Nanobody edits against a Burkholderiales TonB family protein

Target, a TonB family protein from Burkholderiales (possibly one domain of it): MAVESTPSASPAPSNAASATATTSATSSATLVSASAPSGPPGPPAPRIELPSASARYLNNPPPRYPPLSRRLGEQGKVVLRVRIEVDGTASQAEIHTSSGYARLDQTALQTVLTWRYVPGTRNGVPEAMWFNIPINFVLE
Starting binder, a nanobody (VHH) of 114 residues: QVQLVESGGGLVQVGGSLRLSCVVSGSDIRYLAIGWYRQAPGKRREMVADIYANGRTNYAGSVKGRFTISRDNAKKTSYLQMNNVKPEDTGVYYCRLSSFYDYWGQGTQVTVSS

The two are predicted to dock like this:
Amino acid sequence: MAVESTPSASPAPSNAASATATTSATSSATLVSASAPSGPPGPPAPRIELPSASARYLNNPPPRYPPLSRRLGEQGKVVLRVRIEVDGTASQAEIHTSSGYARLDQTALQTVLTWRYVPGTRNGVPEAMWFNIPINFVLE
Amino acid sequence: QVQLVESGGGLVQVGGSLRLSCVVSGSDIRYLAIGWYRQAPGKRREMVADIYANGRTNYAGSVKGRFTISRDNAKKTSYLQMNNVKPEDTGVYYCRLSSFYDYWGQGTQVTVSS
Repeated sequence: MAVESTPSASPAPSNAASATATTSATSSATLVSASAPSGPPGPPAPRIELPSASARYLNNPPPRYPPLSRRLGEQGKVVLRVRIEVDGTASQAEIHTSSGYARLDQTALQTVLTWRYVPGTRNGVPEAMWFNIPINFVLE
Repeated sequence: QVQLVESGGGLVQVGGSLRLSCVVSGSDIRYLAIGWYRQAPGKRREMVADIYANGRTNYAGSVKGRFTISRDNAKKTSYLQMNNVKPEDTGVYYCRLSSFYDYWGQGTQVTVSS
């Protein structure tokens, strides 16, 4: 019988994969909001696409629930801040918000560093970016 | 408080070797990237090498094949092995830890002489 709880960290589009997960972390989209004068147009705001971990072809397995954490009943949500390089790999990661348990936090850090990503872009050109990834450890 | 201290700089003859060290205090570096940069007089600081948390490395074209970056997480240290040095390698070498804040060492001077 499989009693393995499903880790919250799914390779499906995570909450952090949403372009709207952190509104102020996105580069400012500066709109020319003044009425349309006949003068020269200002420079257009850059188009920013955030990185993503959610595409199925990336094959990103969720973190394994640490066995000791399972036995001790440890649960929680960790938010990681991960640097996604232009080649779609993570160069570093750090805790943005702890789950409250170091073992869960460390497992999440180790896992997201192994994942593959769709890199972010600026005006269609790949660019290294920070990306927040929530991982929820839930026991069933 | 996070601090980075470079060492191992000095005078080296063209074609020689030198090993630089960067010791980090005040932070766990296991999941962080560490970079080495250099600045020649009158020039902009330029990237030399990076080492990622997973051990993957990246080099400037001018040093690829001659320099090797490594890390020892237990000692909180990064190393830059400089082989077959050239006069254009002369400059102040800095290590960098980029996290929520951008941390730099004070630098160590490398001078390549004929």

Residues were numbered sequentially along each chain as shown, not by an antibody scheme. TonB proteins help carry energy from the inner membrane to transporters in the outer membrane of Gram-negative bacteria. All structures and binding effects on this page were computed, not measured.

The site on the target combined a strand (S91, Q92, A93, E94), a helix (Q106, L109, Q110, L113), the nearby strand residues R81 and W130, and a loop carrying E85, D87 and T89. The starting binder met it with all three CDRs. In CDR1, Y31 paired backbone to backbone with A93, hydrogen-bonded Q106 and Q110, and lay against L109, Q110 and L113, while the backbone of A33 hydrogen-bonded Q92. In CDR2, Y52 rested on E85 and S91, A53 paired with the backbone of S91, and R56 formed a salt bridge with D87 and a hydrogen bond to T89. In CDR3, the backbone of S98 hydrogen-bonded Q92, and F100 covered R81, E94 and H96. Each trial below was compared with the parent sequence, meaning the best design up to that point.

Trial 1 combined A53D, S98E and F100Y. In the parent sequence, A53 held the backbone of S91 and touched L113, S98 held Q92 through its backbone, and F100 lay on R81, E94 and H96. The binding outcome for the three edits, against the parent sequence, was a large predicted loss. The model gave no trustworthy placement, so no new contacts could be read. Added negative charge may have hurt, since D53 would have arrived beside the greasy L113, but the edits were not separated here. The parent sequence stayed as it was.

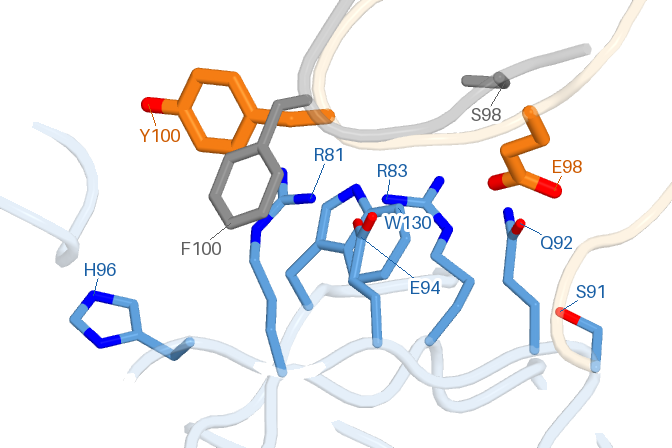
F100Y and S98E, with the old side chains in gray, the new ones in orange and target residues including R81, Q92, E94 and W130 in blue, the variant being laid onto the earlier pose. Each close-up shows one of several predicted models, with close polar atoms joined by dashes; the discussion ignores those that don't recur across predictions.

Trial 2 made one edit, Y31W. The tyrosine combined its backbone pairing to A93 with hydrogen bonds to Q106 and Q110 and broad contact with L109, Q110 and L113. Annotation for Y31W: predicted affinity-neutral. W31 kept the backbone pairing and the helix contacts but lost both side-chain hydrogen bonds, and F100 gained contact with I95. The large aromatic ring probably made up for the lost polar contacts. The edit was not carried forward.

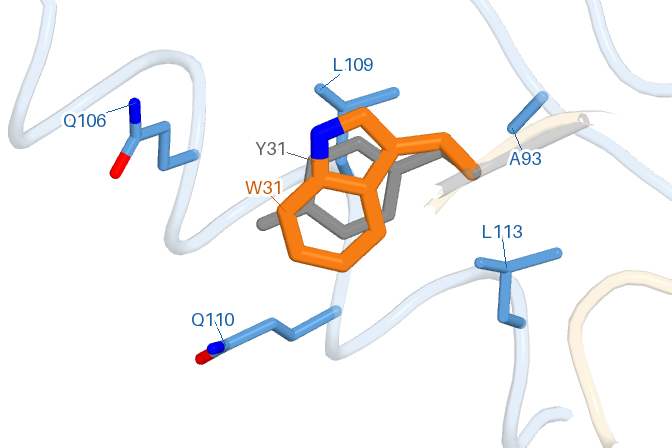
Y31W beside target residues A93, Q106, L109, Q110 and L113.

Trial 3 combined Y31L, Y52N and S99Y. Y31 had the contacts just described, Y52 rested on E85 and S91, and S99 only grazed R81, E94 and W130. Together, these edits in the binder were predicted to weaken binding to the target by a wide margin. The predicted pose was too uncertain to show what replaced the old contacts. Two aromatic rings had been removed from the interface, which is a plausible cause, though S99Y could also have contributed. The parent sequence was kept.

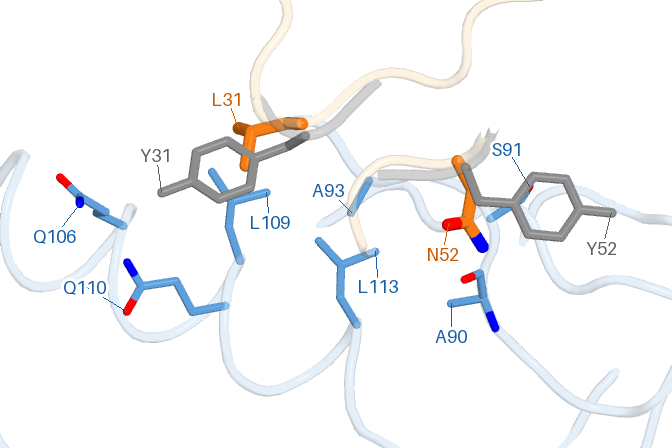
Y31L and Y52N laid onto the earlier pose, with target residues S91, A93, L109, Q110 and L113 among those drawn.

Trial 4 combined R30L, S99E and F100W. R30 came only lightly near Q106, S99 had slight contact with R81, E94 and W130, and F100 covered R81, E94 and H96. Outcome of the three edits: a complex predicted to be strongly destabilized. No reliable interface emerged. S99E put a negative charge near the target's own E94, so repulsion may have played a part, but the other two edits could not be ruled out. Nothing was carried forward.

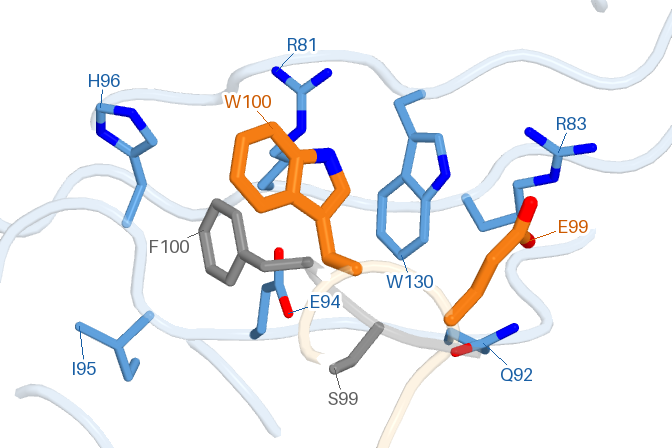
F100W and S99E near target residues R81, E94, H96 and W130.

Trial 5 tested S98Q alone. The serine's recorded contact was a hydrogen bond from its backbone to Q92. The binding outcome for S98Q, against the parent sequence, was a large predicted loss. The modelled complex was not dependable enough to list new contacts. Glutamine is also polar but much larger than serine, so crowding was the likelier explanation. S98 stayed in the parent sequence.

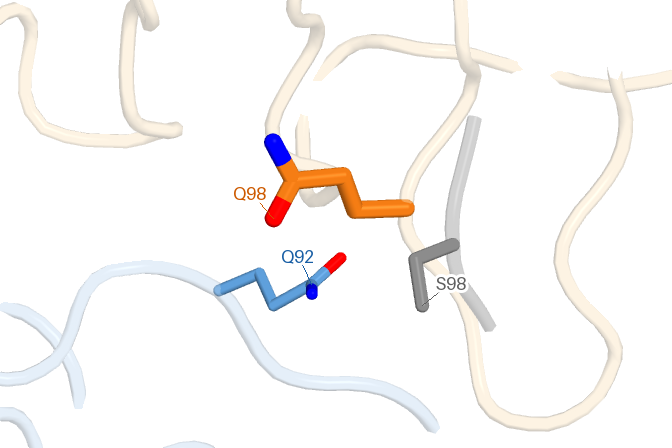
S98Q laid onto the earlier pose, facing target residue Q92.

Trial 6 combined Y31N, L32M and F100L. Y31 reached A93 and the helix, L32 made faint contact with Q92, A93 and E94, and F100 covered R81, E94 and H96. Annotation for the set: strongly affinity-reducing, as predicted. The binder could not be placed with confidence. N31 and L100 both lacked the aromatic rings they replaced, which may explain the drop, but the share of each edit was unknown. The parent sequence was unchanged.

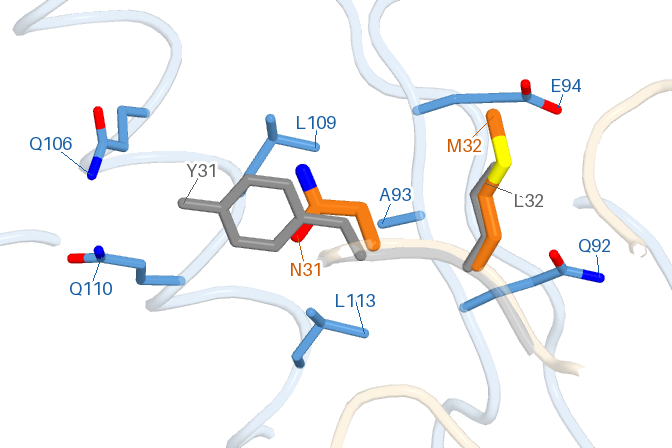
Y31N and L32M laid onto the earlier pose, with target residues Q92, A93, E94, Q106 and L109 among those drawn.

Trial 7 combined Y31F and S98G. Y31 had its backbone pairing, two side-chain hydrogen bonds and helix contacts, while S98 used its backbone to hold Q92. The pair of edits in the binder was predicted to strengthen binding to the target. F31 kept the pairing with A93 and the contacts with L109, Q110 and L113, without the hydrogen bonds to Q106 and Q110. G98 only brushed Q92, and F100 now touched W130. The phenyl ring probably suited the leucines well enough without a hydroxyl, but the gain could not be assigned to either edit. Both were carried into the new parent sequence.

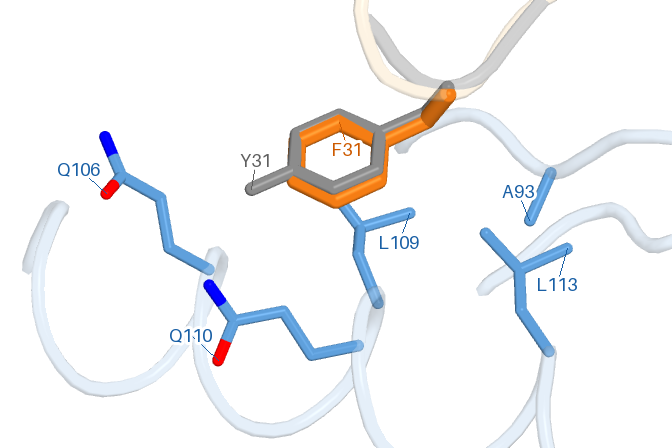
Y31F beside target residues A93, Q106, L109, Q110 and L113.

Trial 8 combined F31I and A33T. F31 paired with A93 and covered L109, Q110 and L113, and A33 touched Q92 and hydrogen-bonded it through its backbone. Outcome of the two edits: a complex predicted to be greatly destabilized. No firm set of contacts could be assigned. Isoleucine is greasy but not aromatic, so loss of the ring was a possible reason, with A33T as a confounder. The parent sequence kept F31 and A33.

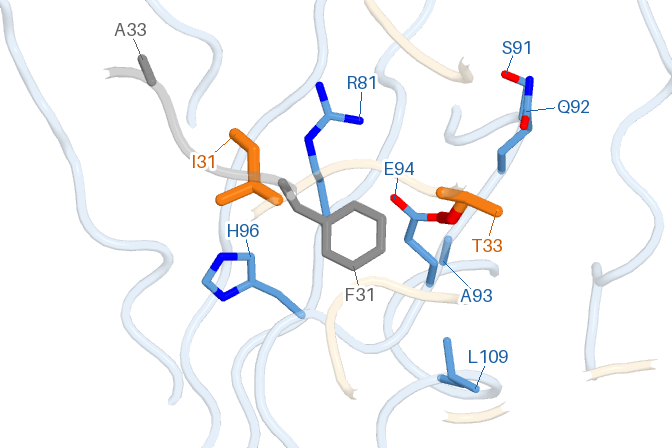
F31I and A33T near target residues Q92, A93, E94 and L109, among others.

Trial 9 tested G98F alone. The glycine made only slight contact with Q92. The binding outcome for G98F, against the parent sequence, was a large predicted loss. The model no longer supported a clear interface. As with S98Q, a bulkier side chain probably did not fit here. G98 was retained.

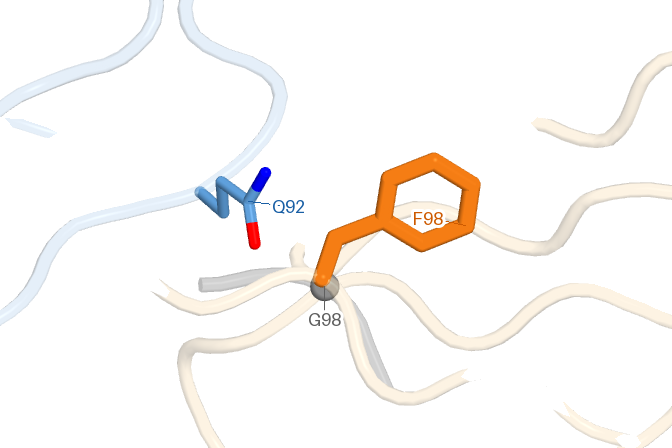
G98F laid onto the earlier pose, facing target residue Q92.

Trial 10 tested L32S alone. The leucine sat at the edge of Q92, A93 and E94 without strong contact. Annotation for L32S: predicted affinity-enhancing. S32 kept only a light touch on Q92, so the contacts did not explain the gain. Being a single edit, L32S could still be credited with it, and it joined the parent sequence.

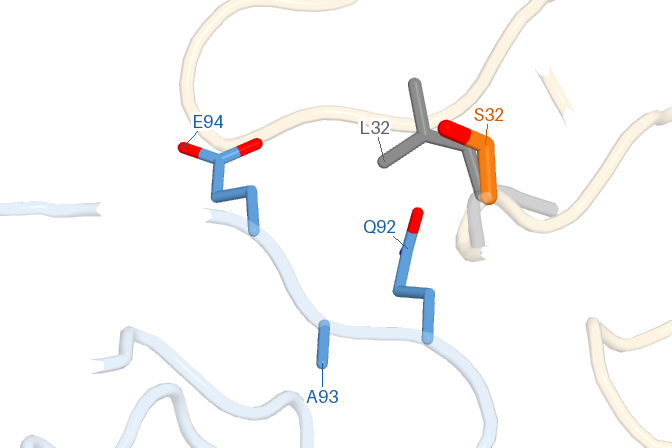
L32S near target residues Q92, A93 and E94.

Trial 11 combined Y52T, G98D and F100Y. Y52 rested on E85 and S91, G98 grazed Q92, and F100 now touched R81 and W130 while its backbone hydrogen-bonded E94. Together, these edits in the binder were predicted to weaken binding to the target severely. The new arrangement could not be resolved. Replacing Y52 removed an aromatic surface, one possible reason among three simultaneous edits. None was kept.

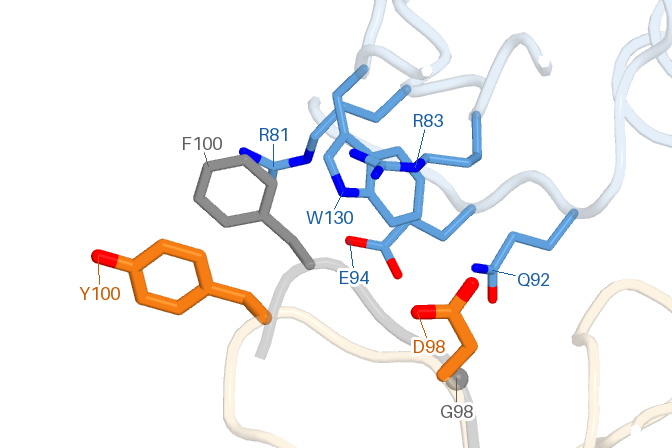
F100Y and G98D laid onto the earlier pose, with target residues R81, Q92, E94 and W130 among those drawn.

Trial 12 combined N54T, G98L and S99V. N54 was marginally in contact with A90, G98 with Q92, and the side chain of S99 now hydrogen-bonded E94. Outcome of the three edits: a complex predicted to be heavily destabilized. Its contacts were too uncertain to interpret. Valine's side chain could not replace serine's hydrogen bond, and leucine added bulk at position 98; either may have mattered. The parent sequence was unchanged.

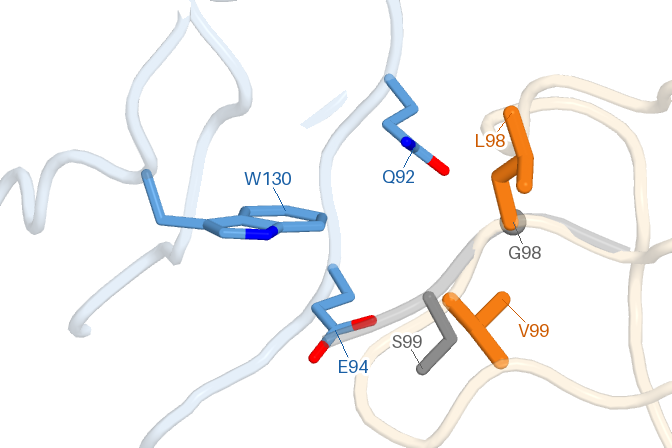
S99V and G98L laid onto the earlier pose, beside target residues Q92, E94 and W130.

Trial 13 combined A33P, G98H and F100L. A33 held Q92 through its backbone, G98 lay near the same residue, and F100 touched R81 and W130 and held E94 through its backbone. The binding outcome for these edits, against the parent sequence, was a large predicted loss. No credible replacement interface was found. Extra bulk at position 98 was again a plausible contributor, but not an isolated one. All three parent residues stayed.

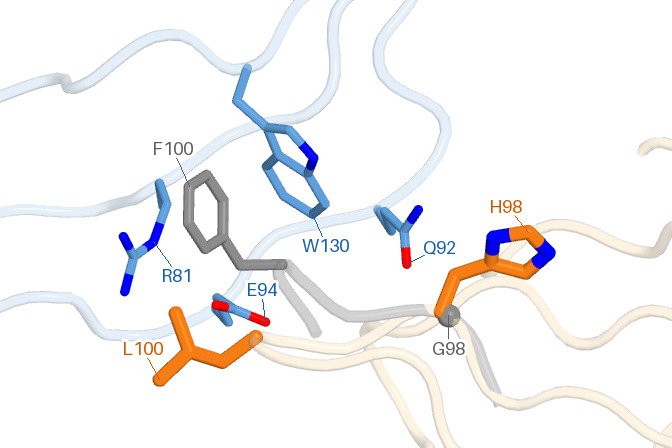
F100L and G98H laid onto the earlier pose, beside target residues R81, Q92, E94 and W130.

Trial 14 combined A33S, N54A and Y101D. A33 touched Q92 and hydrogen-bonded it through its backbone, N54 was close to A90, and Y101 had no lasting contact with the target. Annotation for the set: predicted affinity-enhancing. S33 kept the backbone bond and added a side-chain hydrogen bond to Q92. A54 and D101 had no steady contacts, and R56 lost its hydrogen bond to T89 but kept D87. The extra polar contact from S33 may have helped, though the gain belonged to the set. All three edits entered the parent sequence.

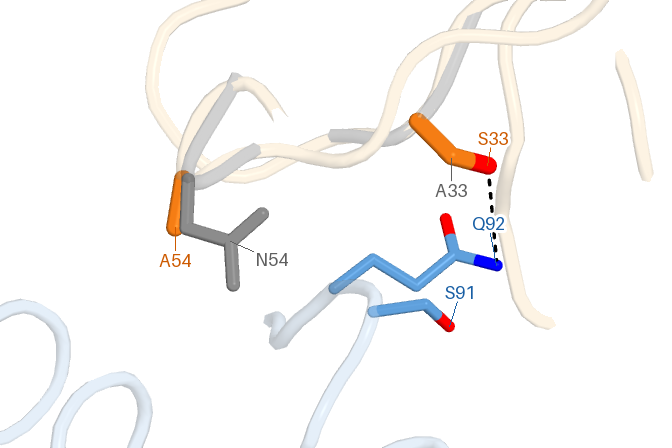
A33S and N54A near target residues S91 and Q92, with the old binder laid onto the new pose.

Trial 15 tested S99H alone. The serine's side chain hydrogen-bonded E94. In the binder, S99H was predicted to weaken binding to the target by a large amount. H99 lay against E94 without that hydrogen bond, and R30 lost its hydrogen bond to Q106. These modest changes did not fully explain so large a drop. S99 was kept.

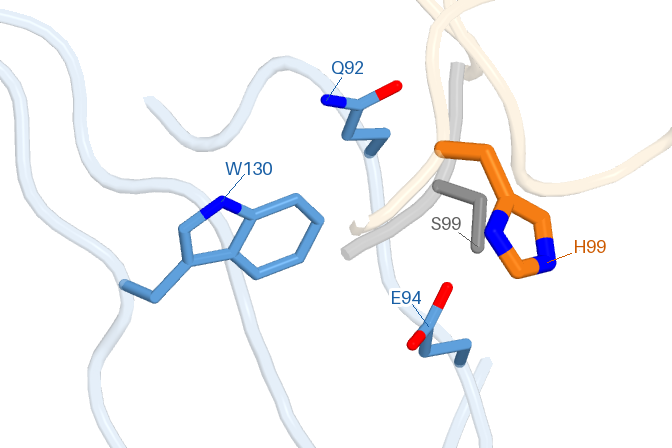
S99H beside target residues Q92, E94 and W130.

Trial 16 combined S33R, R56I and S99T. S33 hydrogen-bonded Q92 through both backbone and side chain, R56 formed a salt bridge with D87, and S99 hydrogen-bonded E94. Outcome of the three edits: a complex predicted to be strongly destabilized. R33 gained a salt bridge with E85 and touched S91 and Q92, keeping only its backbone bond to Q92. I56 merely skimmed T89, and T99 had weak contact with Q92, E94 and W130. The uncharged I56 could not replace the salt bridge to D87, a likely but unisolated cost. The parent sequence stayed.

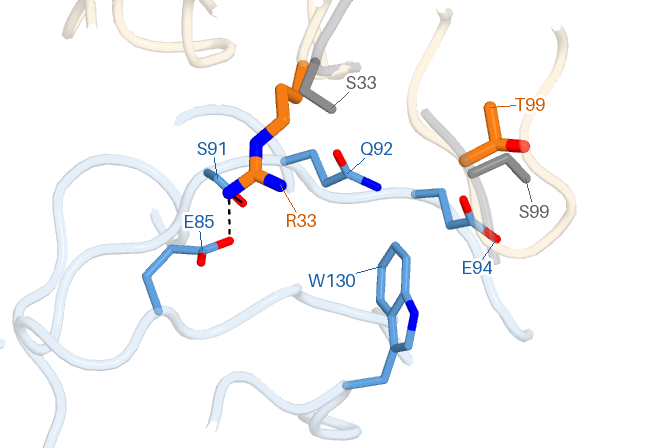
S33R and S99T near target residues E85, S91, Q92, E94 and W130.

Trial 17 tested S99R alone, again replacing the serine that hydrogen-bonded E94. The binding outcome for S99R, against the parent sequence, was a predicted wash. R99 had only light contact with Q92, E94 and W130. Its positive charge near E94 may have offset the lost hydrogen bond. The edit was not adopted.

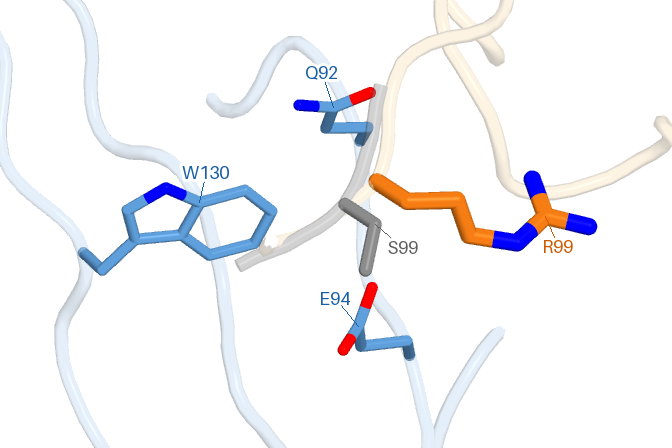
S99R beside target residues Q92, E94 and W130.

Trial 18 tested A53D alone. The alanine paired with the backbone of S91 and touched L113. Annotation for A53D: strongly affinity-reducing, as predicted. No dependable pose was left to describe. A charged side chain probably suited the space beside L113 poorly, and this result showed that A53D was damaging without the other edits of trial 1. A53 remained.

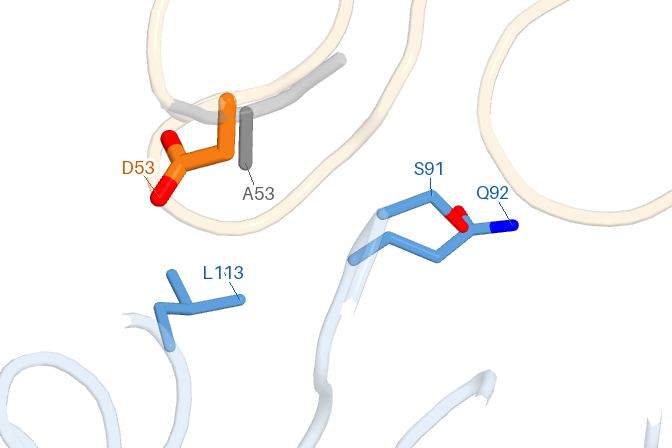
A53D laid onto the earlier pose, near target residues S91, Q92 and L113.

The best design was therefore the parent sequence set in trial 14, with Y31F, L32S, A33S, N54A, S98G and Y101D relative to the start. It was predicted to bind far better than the starting binder, with a confident modelled interface.

Final binder: QVQLVESGGGLVQVGGSLRLSCVVSGSDIRFSSIGWYRQAPGKRREMVADIYAAGRTNYAGSVKGRFTISRDNAKKTSYLQMNNVKPEDTGVYYCRLGSFDDYWGQGTQVTVSS

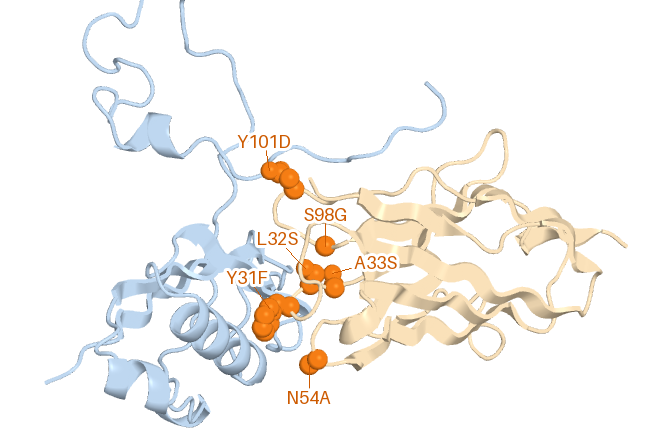
The whole final complex, with the target in pale blue, the binder in pale orange and the side chains that differ from the start as orange spheres.

For this target, the predictions favored a large aromatic residue at position 31, lying against L109, Q110 and L113. Tyrosine, tryptophan and phenylalanine all gave usable designs, while leucine, asparagine and isoleucine appeared only in losing sets. Position 33 favored a small residue close to Q92, with serine adding a side-chain hydrogen bond. Serine at position 32 was favored over leucine, for reasons the contacts did not show.

In CDR2, position 53 needed to stay small and uncharged beside S91 and L113; aspartate was clearly disfavored. Y52 on E85 and S91, and R56 paired with D87, looked worth keeping, although their replacements were tested only alongside other edits. In CDR3, position 98 favored glycine or serine, and larger side chains were best avoided near Q92. Position 99 suited serine, hydrogen-bonded to E94, and tolerated arginine, but not histidine. F100 should probably stay, given its contacts with R81 and W130 and its backbone bond to E94. Every set that replaced it lost, but no trial tested that position alone.